An antibody Fv against a Zavarzinia HTH cro/C1-type protein

An arginine at the start of a loop, just past the end of a helix, is the most distinctive residue of this site, with the binder's CDR-H1 and CDR-H3 converging on it. The target is an HTH cro/C1-type domain-containing protein from Zavarzinia, and the sequence used here may be a single domain of it. All structures, and all verdicts on whether a swap helps, hurts or spares binding, are computed rather than measured.

Target sequence: MSAARALFAVVTALAQARLEKGLTLEAVASRVGVSAQALDQWERRQVMPRLENLFGWARALGMTIRVTSGEDQ

Starting Fv: VH: EVQLVESGGGLVQPGGSLRLSCAASGFIFDVDAFHWVRQAPGKGLEWVASIDPDDGETSYADSVKGRFTISADTSKNTAYLQMNSLRAEDTAVYYCARGLPYYDKSRGREVFYIDYWGQGTLVTVSS VL: DIQMTQSPSSLSASVGDRVTITCRASQSISNLLAWYQQKPGKAPKLLIYSASYRESGVPSRFSGSRSGTDFTLTISSLQPEDFATYYCQQDYSLPYTFGQGTKVEIK

Predicted starting complex, target first:
Amino acid sequence: MSAARALFAVVTALAQARLEKGLTLEAVASRVGVSAQALDQWERRQVMPRLENLFGWARALGMTIRVTSGEDQ
Amino acid sequence: EVQLVESGGGLVQPGGSLRLSCAASGFIFDVDAFHWVRQAPGKGLEWVASIDPDDGETSYADSVKGRFTISADTSKNTAYLQMNSLRAEDTAVYYCARGLPYYDKSRGREVFYIDYWGQGTLVTVSS
Amino acid sequence: DIQMTQSPSSLSASVGDRVTITCRASQSISNLLAWYQQKPGKAPKLLIYSASYRESGVPSRFSGSRSGTDFTLTISSLQPEDFATYYCQQDYSLPYTFGQGTKVEIK
Repeated sequence: MSAARALFAVVTALAQARLEKGLTLEAVASRVGVSAQALDQWERRQVMPRLENLFGWARALGMTIRVTSGEDQ
Repeated sequence: EVQLVESGGGLVQPGGSLRLSCAASGFIFDVDAFHWVRQAPGKGLEWVASIDPDDGETSYADSVKGRFTISADTSKNTAYLQMNSLRAEDTAVYYCARGLPYYDKSRGREVFYIDYWGQGTLVTVSS
Repeated sequence: DIQMTQSPSSLSASVGDRVTITCRASQSISNLLAWYQQKPGKAPKLLIYSASYRESGVPSRFSGSRSGTDFTLTISSLQPEDFATYYCQQDYSLPYTFGQGTKVEIK
């Protein structure tokens, strides 16, 4: 799996969480400090979010991004 | 903006070959699935083939298996459909389509839904 | 293969009407169903994915729902630009399959 594919697995999880929580693009984007258009472009894989925005996006959804060891894989 | 531009359609005799191209722009090509879906004149939609450009895995409808080959060139952001041994029933508008992932928690796997379609290119197979 | 049975095949309606289109899957497909709108001479356009999520930019008068293997697309107040053919498609498993389409015409 490419590094881009792995990043967009995180993007997919965040996009799906927004939908499952019933939150609008506008509400989440406001919490992150970006435009709704920017958030939409991330979810549609048009633009890769900068790293700081990825963490802000997770926080806006009440989620945490964690790095774990890849042992036993 | 997301764009998918098909080309390569035209008139071809039965038994002939044709190669369709789908030039993609406005999104990150390497991570999305690509599909060809066709529509015969006045008829509904039929899935033809899919490719995951990350690992190159391909799938085909039974009606085209062995005759059509889907491929992708990530350096050119382009998907292709090589069509061999064409038949009259292959006459259709051929759409290129992008698959965007959704995680299916019930089966623990990614699935892809089509979120964008190209404009289509007409293939006519006639004597 | 999963068969998608769409009904009705056509309907006539007036601007302002509530329109309902149904699609039945031949087996469980979870919520993995999409709805598309297609106007003559144009490519299909995604309206609804995962049975109920509206695509960005799609007007709120479009909604989707699921009950078991029965899926419904509803247009709450039909507008002139909504006269088109609508297709459902399951994206649960290959081969991907489409309903036969529902043509919505002006009354």

Binder residues carry H: for the heavy chain or L: for the light chain, and target residues have no prefix. Numbering is sequential along each chain rather than by an antibody scheme.

The arginine is Arg45. In the starting model it forms a salt bridge with H:Asp32 and touches H:Val31, H:Leu100 and H:Pro101. Nearby, H:Ile28 lies against Phe8, Val47 and Met48. On the target's first helix, Arg5 pairs with H:Asp52, H:Asp54 and H:Glu110, and Glu20 with H:Lys105. The light chain brings L:Tyr49 and L:Tyr53 to Leu19, and L:Glu55 to Arg44. This design is the current lead at the outset, and each variant is built on the lead of the moment and compared with it.

H:G26R, at the start of CDR-H1, is expected to weaken the complex greatly. The glycine only grazes Gln46, and with arginine there the model cannot place the Fv with confidence. Extra positive charge may be unwelcome near a site that includes Arg44 and Arg45, though no contact is available to confirm this. The swap is dropped.

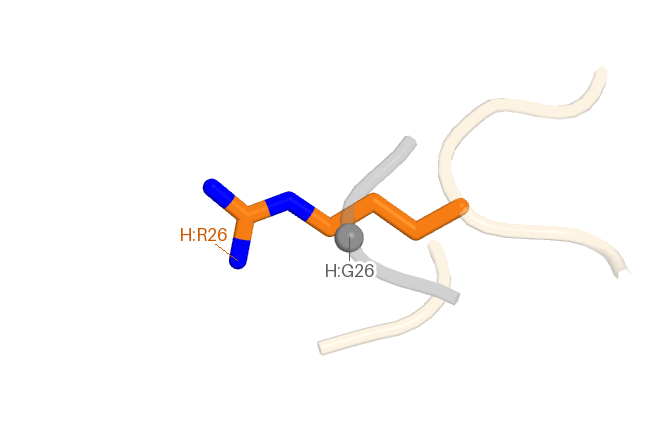
Close-up of H:G26R, with the old side chain gray and the new one orange; target residues, blue in these close-ups, are too distant to be drawn here. These views use one predicted model apiece and draw its polar contacts as dashes; only those that persist from model to model count as bonds in the text.

With H:G26S/Y103H in place, predicted binding falls. In the lead, H:Gly26 brushes Gln46, while H:Tyr103 in CDR-H3 hydrogen-bonds to Gln16 through its backbone. The variant has no reliable docked structure, so the fate of those contacts is unknown and the loss cannot be assigned to either swap. Neither is kept.

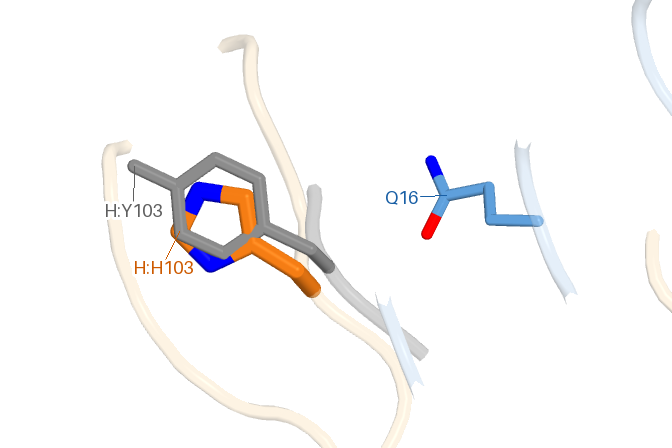
H:Y103H beside Gln16, with the variant laid onto the earlier design's pose.

Next to the current lead, the H:P53V variant is predicted to bind the target better. Neither proline nor valine at this CDR-H2 position makes a steady contact, so the interface does not explain the gain. The position sits between H:Asp52 and H:Asp54, and removing the proline ring might let them settle more comfortably around Arg5. This variant becomes the current lead.

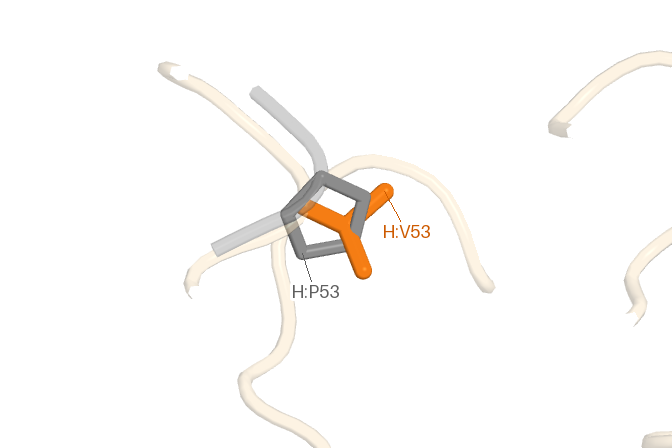
Close-up of H:P53V, with no target residue near enough to be drawn.

The CDR-H1 swap H:V31R makes the Fv bind worse in the model. Like the valine, the arginine touches Ala4 and Phe8 and hydrogen-bonds to Arg45 through its backbone. With those contacts unchanged, the cause can only be inferred: a long, positive side chain probably suits a nonpolar patch flanked by Arg5 and Arg45 less well than a compact one. Valine stays.

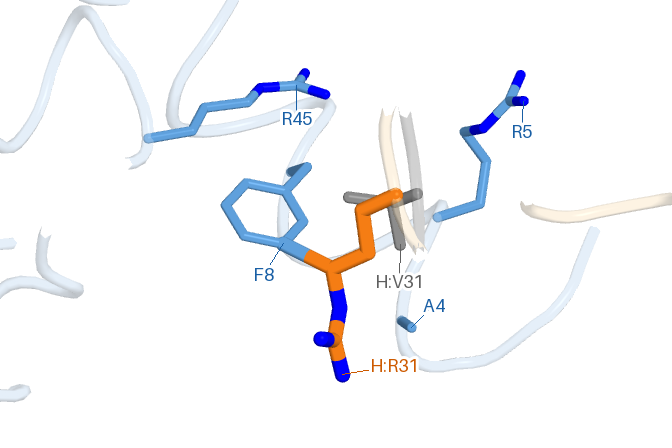
H:V31R among Ala4, Arg5, Phe8 and Arg45.

H:Y102E, in CDR-H3, is expected to weaken the complex. The tyrosine rests against Gln16, whereas the glutamate variant finds no dependable binding position. The swap gives up a broad aromatic face and puts an acid in the neighbourhood of Glu20, and either could be costly. The lead is unchanged.

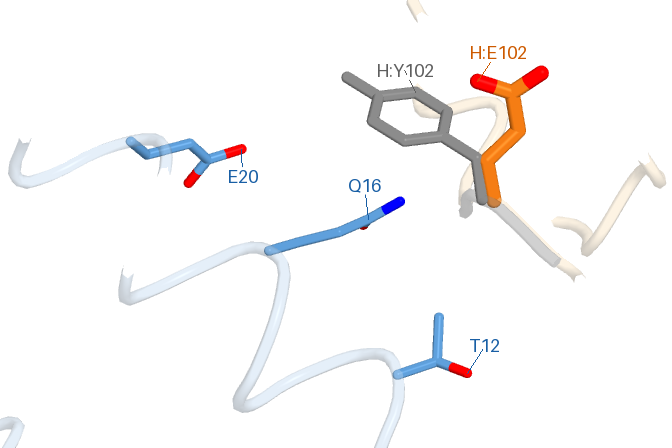
H:Y102E with Thr12, Gln16 and Glu20.

With H:V31W in place, computed binding falls sharply. Valine fits against Ala4 and Phe8 with its backbone bonded to Arg45, but the tryptophan variant yields no trustworthy arrangement of the complex. Since arginine also loses here, limited room is a plausible common cause, and a rigid indole would have fewer ways to avoid crowding. The swap is discarded.

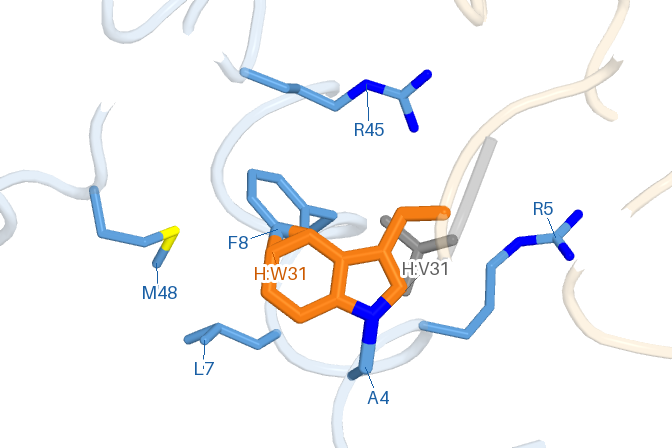
H:V31W with Ala4, Arg5, Leu7, Phe8, Arg45 and Met48.

Compared with the current lead, the H:Y102W/G108R variant, changed twice in CDR-H3, is predicted to bind better. Tryptophan takes over the tyrosine's contact with Gln16, while position 108 has no steady target contact as either glycine or arginine. Elsewhere, H:Gly26 gains a backbone hydrogen bond to Gln46, and H:Ile28 picks up contacts with Gln46 and Val47. The larger ring may cover the helix better, but the swaps arrive together and neither can take the credit alone. Both are carried forward.

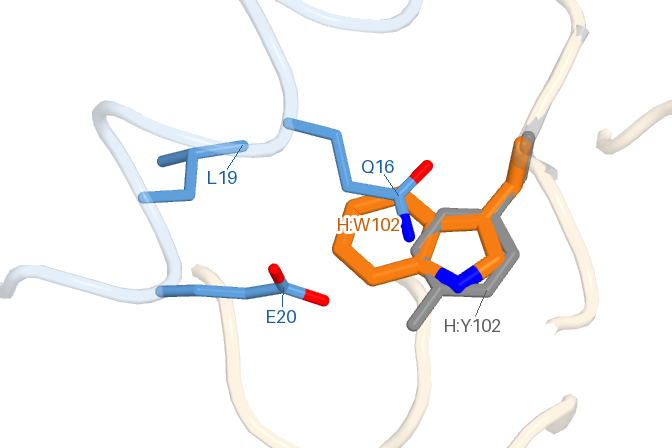
H:Y102W with Gln16, Leu19 and Glu20.

H:I28T/W102L, spanning CDR-H1 and CDR-H3, gives much poorer predicted binding. H:Ile28 touches Phe8, Gln46, Val47 and Met48 and makes a backbone-to-backbone hydrogen bond with Arg45, but threonine retains only the Phe8 contact. Leucine merely skims Thr12 and Gln16, where tryptophan lay against Gln16. H:Gly26 and H:Phe27 also lose their hold on Gln46. Both swaps shrink a hydrophobic surface, which probably loosens the fit, although their shares cannot be separated. The pair is set aside.

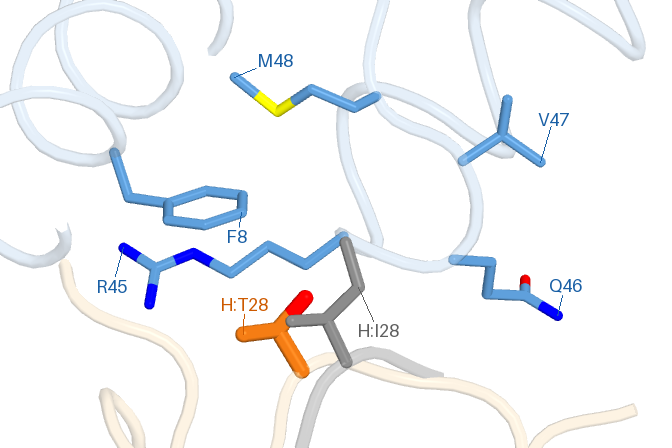
H:I28T with Phe8, Arg45, Gln46, Val47 and Met48.

H:F34M is expected to leave the strength of the complex about unchanged. This CDR-H1 position makes no lasting contact with the target as either residue, and one hydrophobic side chain seems able to stand in for the other. The contact between H:Phe27 and Gln46 disappears at no clear cost. The lead keeps its phenylalanine.

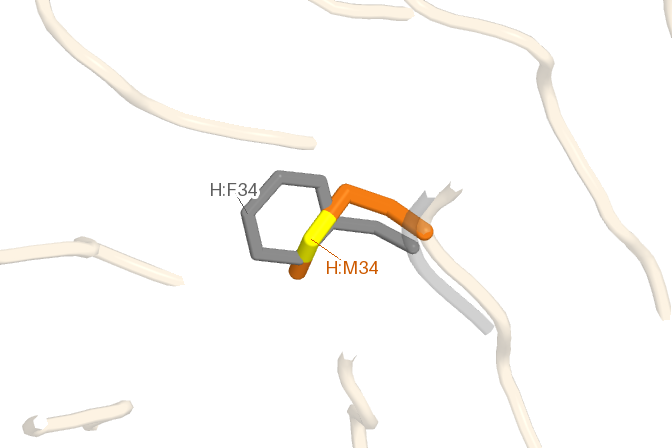
Close-up of H:F34M, with no target residue close enough to appear.

With H:P101G/Y103K in CDR-H3, modelled binding falls steeply. In the lead, H:Pro101 touches Thr12 and Arg45, and the backbone of H:Tyr103 bonds to Gln16. The variant cannot be docked with any certainty. Glycine removes both a contact surface and a restraint on the loop, while lysine adds positive charge, so either or both could be responsible. Neither goes forward.

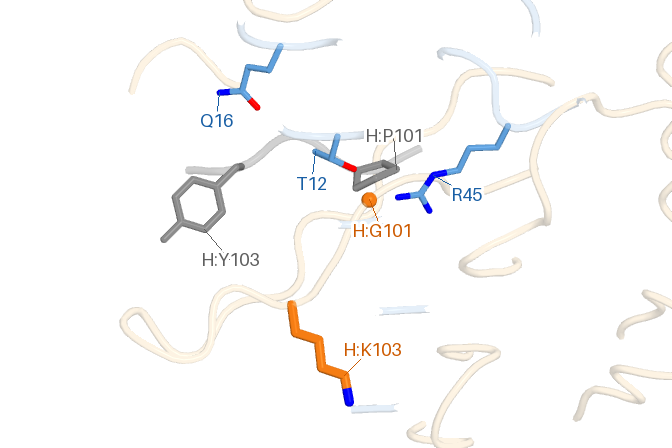
H:P101G/Y103K with Thr12, Gln16 and Arg45, the variant laid onto the earlier design's pose.

Set against the current lead, the H:D32V variant is predicted to bind far better. The CDR-H1 aspartate forms a salt bridge with Arg45, and valine replaces this with a nonpolar contact to the same residue. H:Val31 now also rests against Arg45, H:Asp54 gains a hydrogen bond to the Ser2 backbone, and H:Phe112 meets Arg5. Contacts lapse between H:Ile28 and Gln46, H:Leu100 and Arg44, and H:Pro101 and Thr12.

Arginine offers a hydrocarbon stem as well as a charged tip. A likely reading is that the salt bridge did not repay the cost of stripping water from the aspartate, whereas valine can cover part of the arginine without that penalty. This variant becomes the current lead.

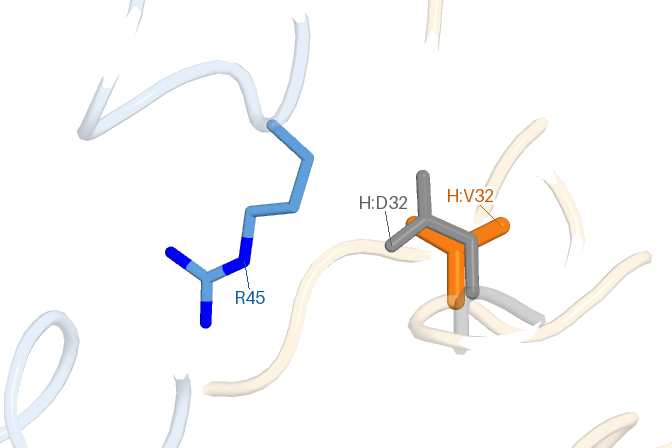
H:D32V beside Arg45.

The CDR-H3 pair H:R98Y/P101Y makes the Fv bind much worse in the model. H:Arg98 hydrogen-bonds to the backbone of Arg44, despite lying close to that residue's like charge, and H:Pro101 touches Arg45. With both turned to tyrosine, no credible pose emerges. Any relief from repulsion is apparently outweighed, perhaps by the loss of the hydrogen bond or by crowding from the rings. Both variants that replace H:Pro101 fare very poorly, but neither isolates it. The lead stands.

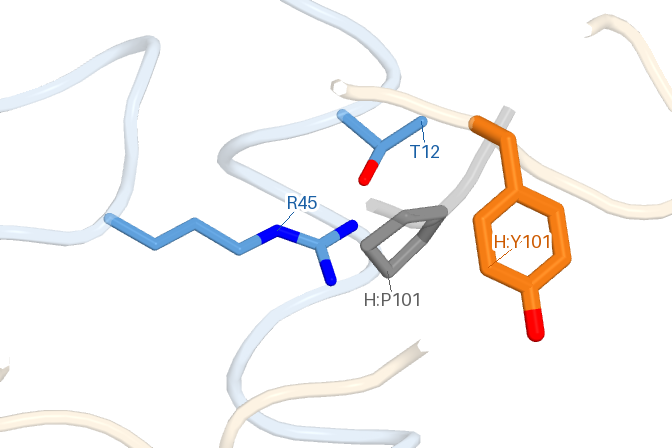
H:P101Y with Thr12 and Arg45.

H:D54A, in CDR-H2, is expected to weaken the complex. The aspartate hydrogen-bonds to Ser2, including its backbone, and both touches Arg5 and forms a salt bridge with it. Alanine keeps only the simple contact with Arg5. H:Asp115 gains a salt bridge to Arg44, but the links from H:Gly26 to Gln46, H:Leu100 to Arg45 and H:Phe112 to Arg5 are lost. This carboxylate appears to earn its place by serving Ser2 and Arg5 at once, and it is retained.

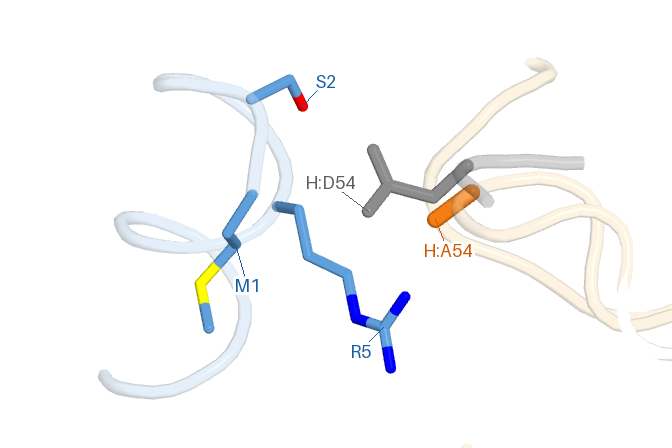
H:D54A with Met1, Ser2 and Arg5.

With H:G26F in place, predicted binding stays about level. Phenylalanine makes the same backbone hydrogen bond to Gln46 as glycine, and its ring adds no contact. Bulk alone is therefore unlikely to explain the earlier result with arginine, although the lead has changed since then. The swap is not adopted.

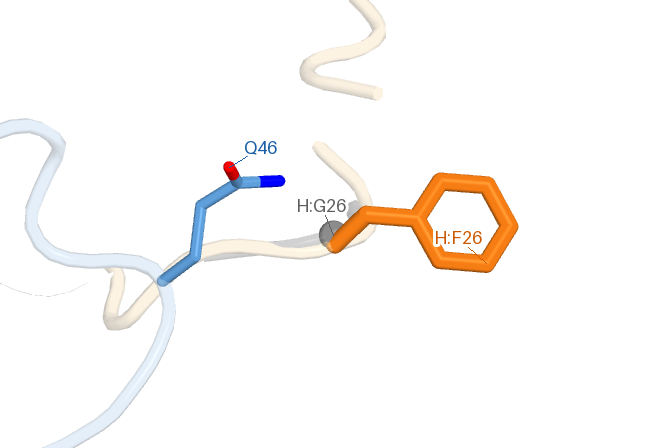
H:G26F beside Gln46.

The H:A33S variant is predicted to bind about as well as the current lead. Neither residue engages the target steadily from this CDR-H1 position, so the added hydroxyl seems to find no partner across the interface. Alanine remains.

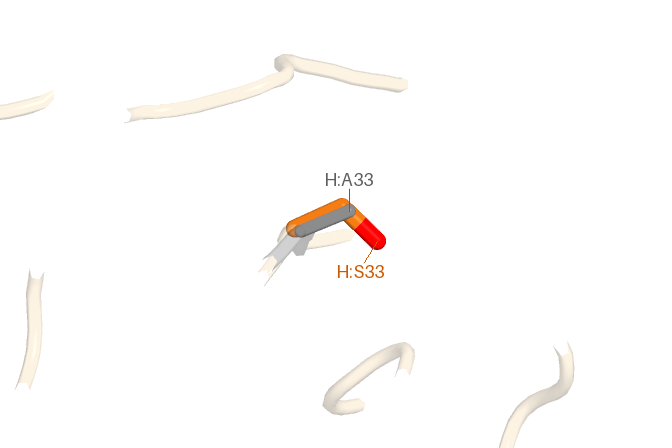
Close-up of H:A33S, with no target residue within drawing range.

H:D54P lowers the Fv's computed binding. Like alanine, proline still touches Arg5 but gives up the salt bridge and the hydrogen bonds to Ser2. Neighbouring H:Asp55 steps in to pair with Arg5, while H:Phe112 loses its contact there. A substitute charge nearby does not restore the lead's standing, which suggests that the exact placement of the acid, within reach of Ser2, matters. Aspartate is kept.

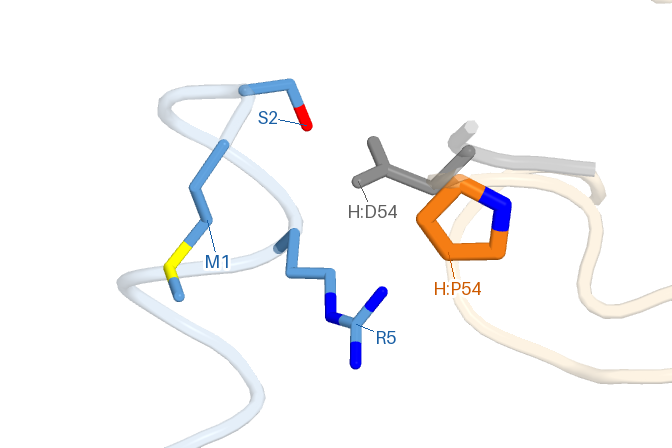
H:D54P with Met1, Ser2 and Arg5.

H:Y103N is expected to leave binding essentially unchanged. Asparagine preserves the backbone hydrogen bond to Gln16, which needs no particular side chain. The H:Asp54 salt bridge with Arg5 and the H:Pro101 contact with Arg45 drop out without a clear penalty. The tyrosine ring thus looks dispensable, though this does not clear histidine or lysine, each tried only with a second swap. The lead is unchanged.

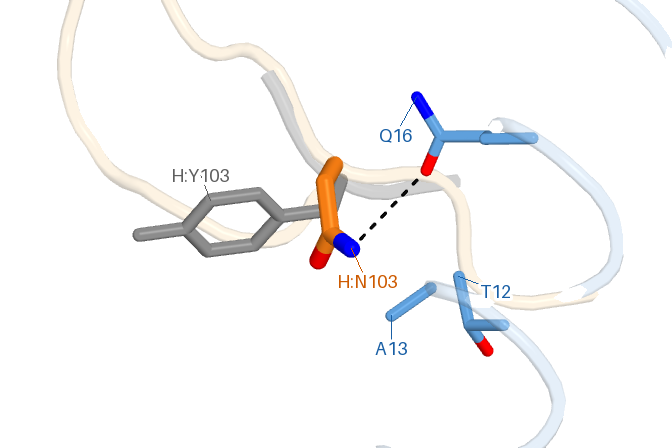
H:Y103N with Thr12, Ala13 and Gln16.

The best design overall carries H:D32V/P53V/Y102W/G108R, with the light chain untouched. It is predicted to bind far better than the starting Fv, and its interface is modelled with confidence.

Final Fv: VH: EVQLVESGGGLVQPGGSLRLSCAASGFIFDVVAFHWVRQAPGKGLEWVASIDVDDGETSYADSVKGRFTISADTSKNTAYLQMNSLRAEDTAVYYCARGLPWYDKSRRREVFYIDYWGQGTLVTVSS VL: DIQMTQSPSSLSASVGDRVTITCRASQSISNLLAWYQQKPGKAPKLLIYSASYRESGVPSRFSGSRSGTDFTLTISSLQPEDFATYYCQQDYSLPYTFGQGTKVEIK

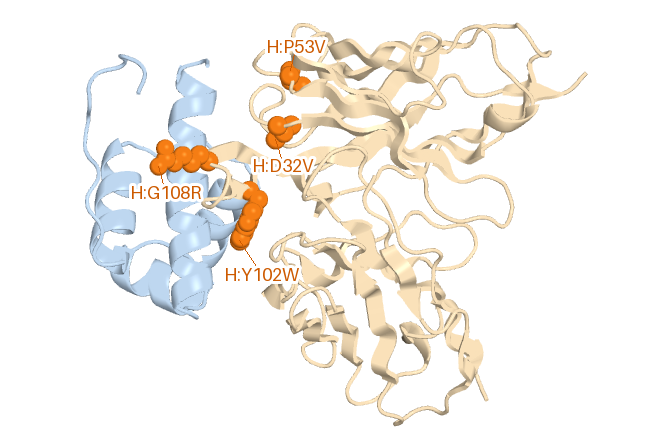
The whole final complex, with the target pale blue, the binder pale orange and side chains that differ from the start shown as orange spheres.

The predictions favor a nonpolar surround for Arg45, supplied by H:Val31, H:Val32, H:Leu100 and H:Pro101. Position 32 does much better with valine than with a salt-bridging aspartate, and position 31 prefers a compact side chain to arginine or tryptophan. H:Ile28 provides hydrophobic cover for Phe8, Val47 and Met48. Arg5, by contrast, is held by the acids H:Asp52, H:Asp54 and H:Glu110, and position 54 is best left as an aspartate that also reaches Ser2.

Further along that helix, the models favor an aromatic residue at position 102, where tryptophan finally covers Gln16 and Leu19. H:Lys105 pairs with Glu20, and the light-chain contacts with Leu19 and Arg44 persist, though none of these is tested by a swap. Positions 26 and 103 bond through the backbone and tolerate phenylalanine and asparagine respectively. The predictions argue against arginine at position 26, glutamate at 102 and removal of the acid at 54. On the weaker evidence of paired swaps, they also discourage replacing H:Ile28, H:Arg98 or H:Pro101.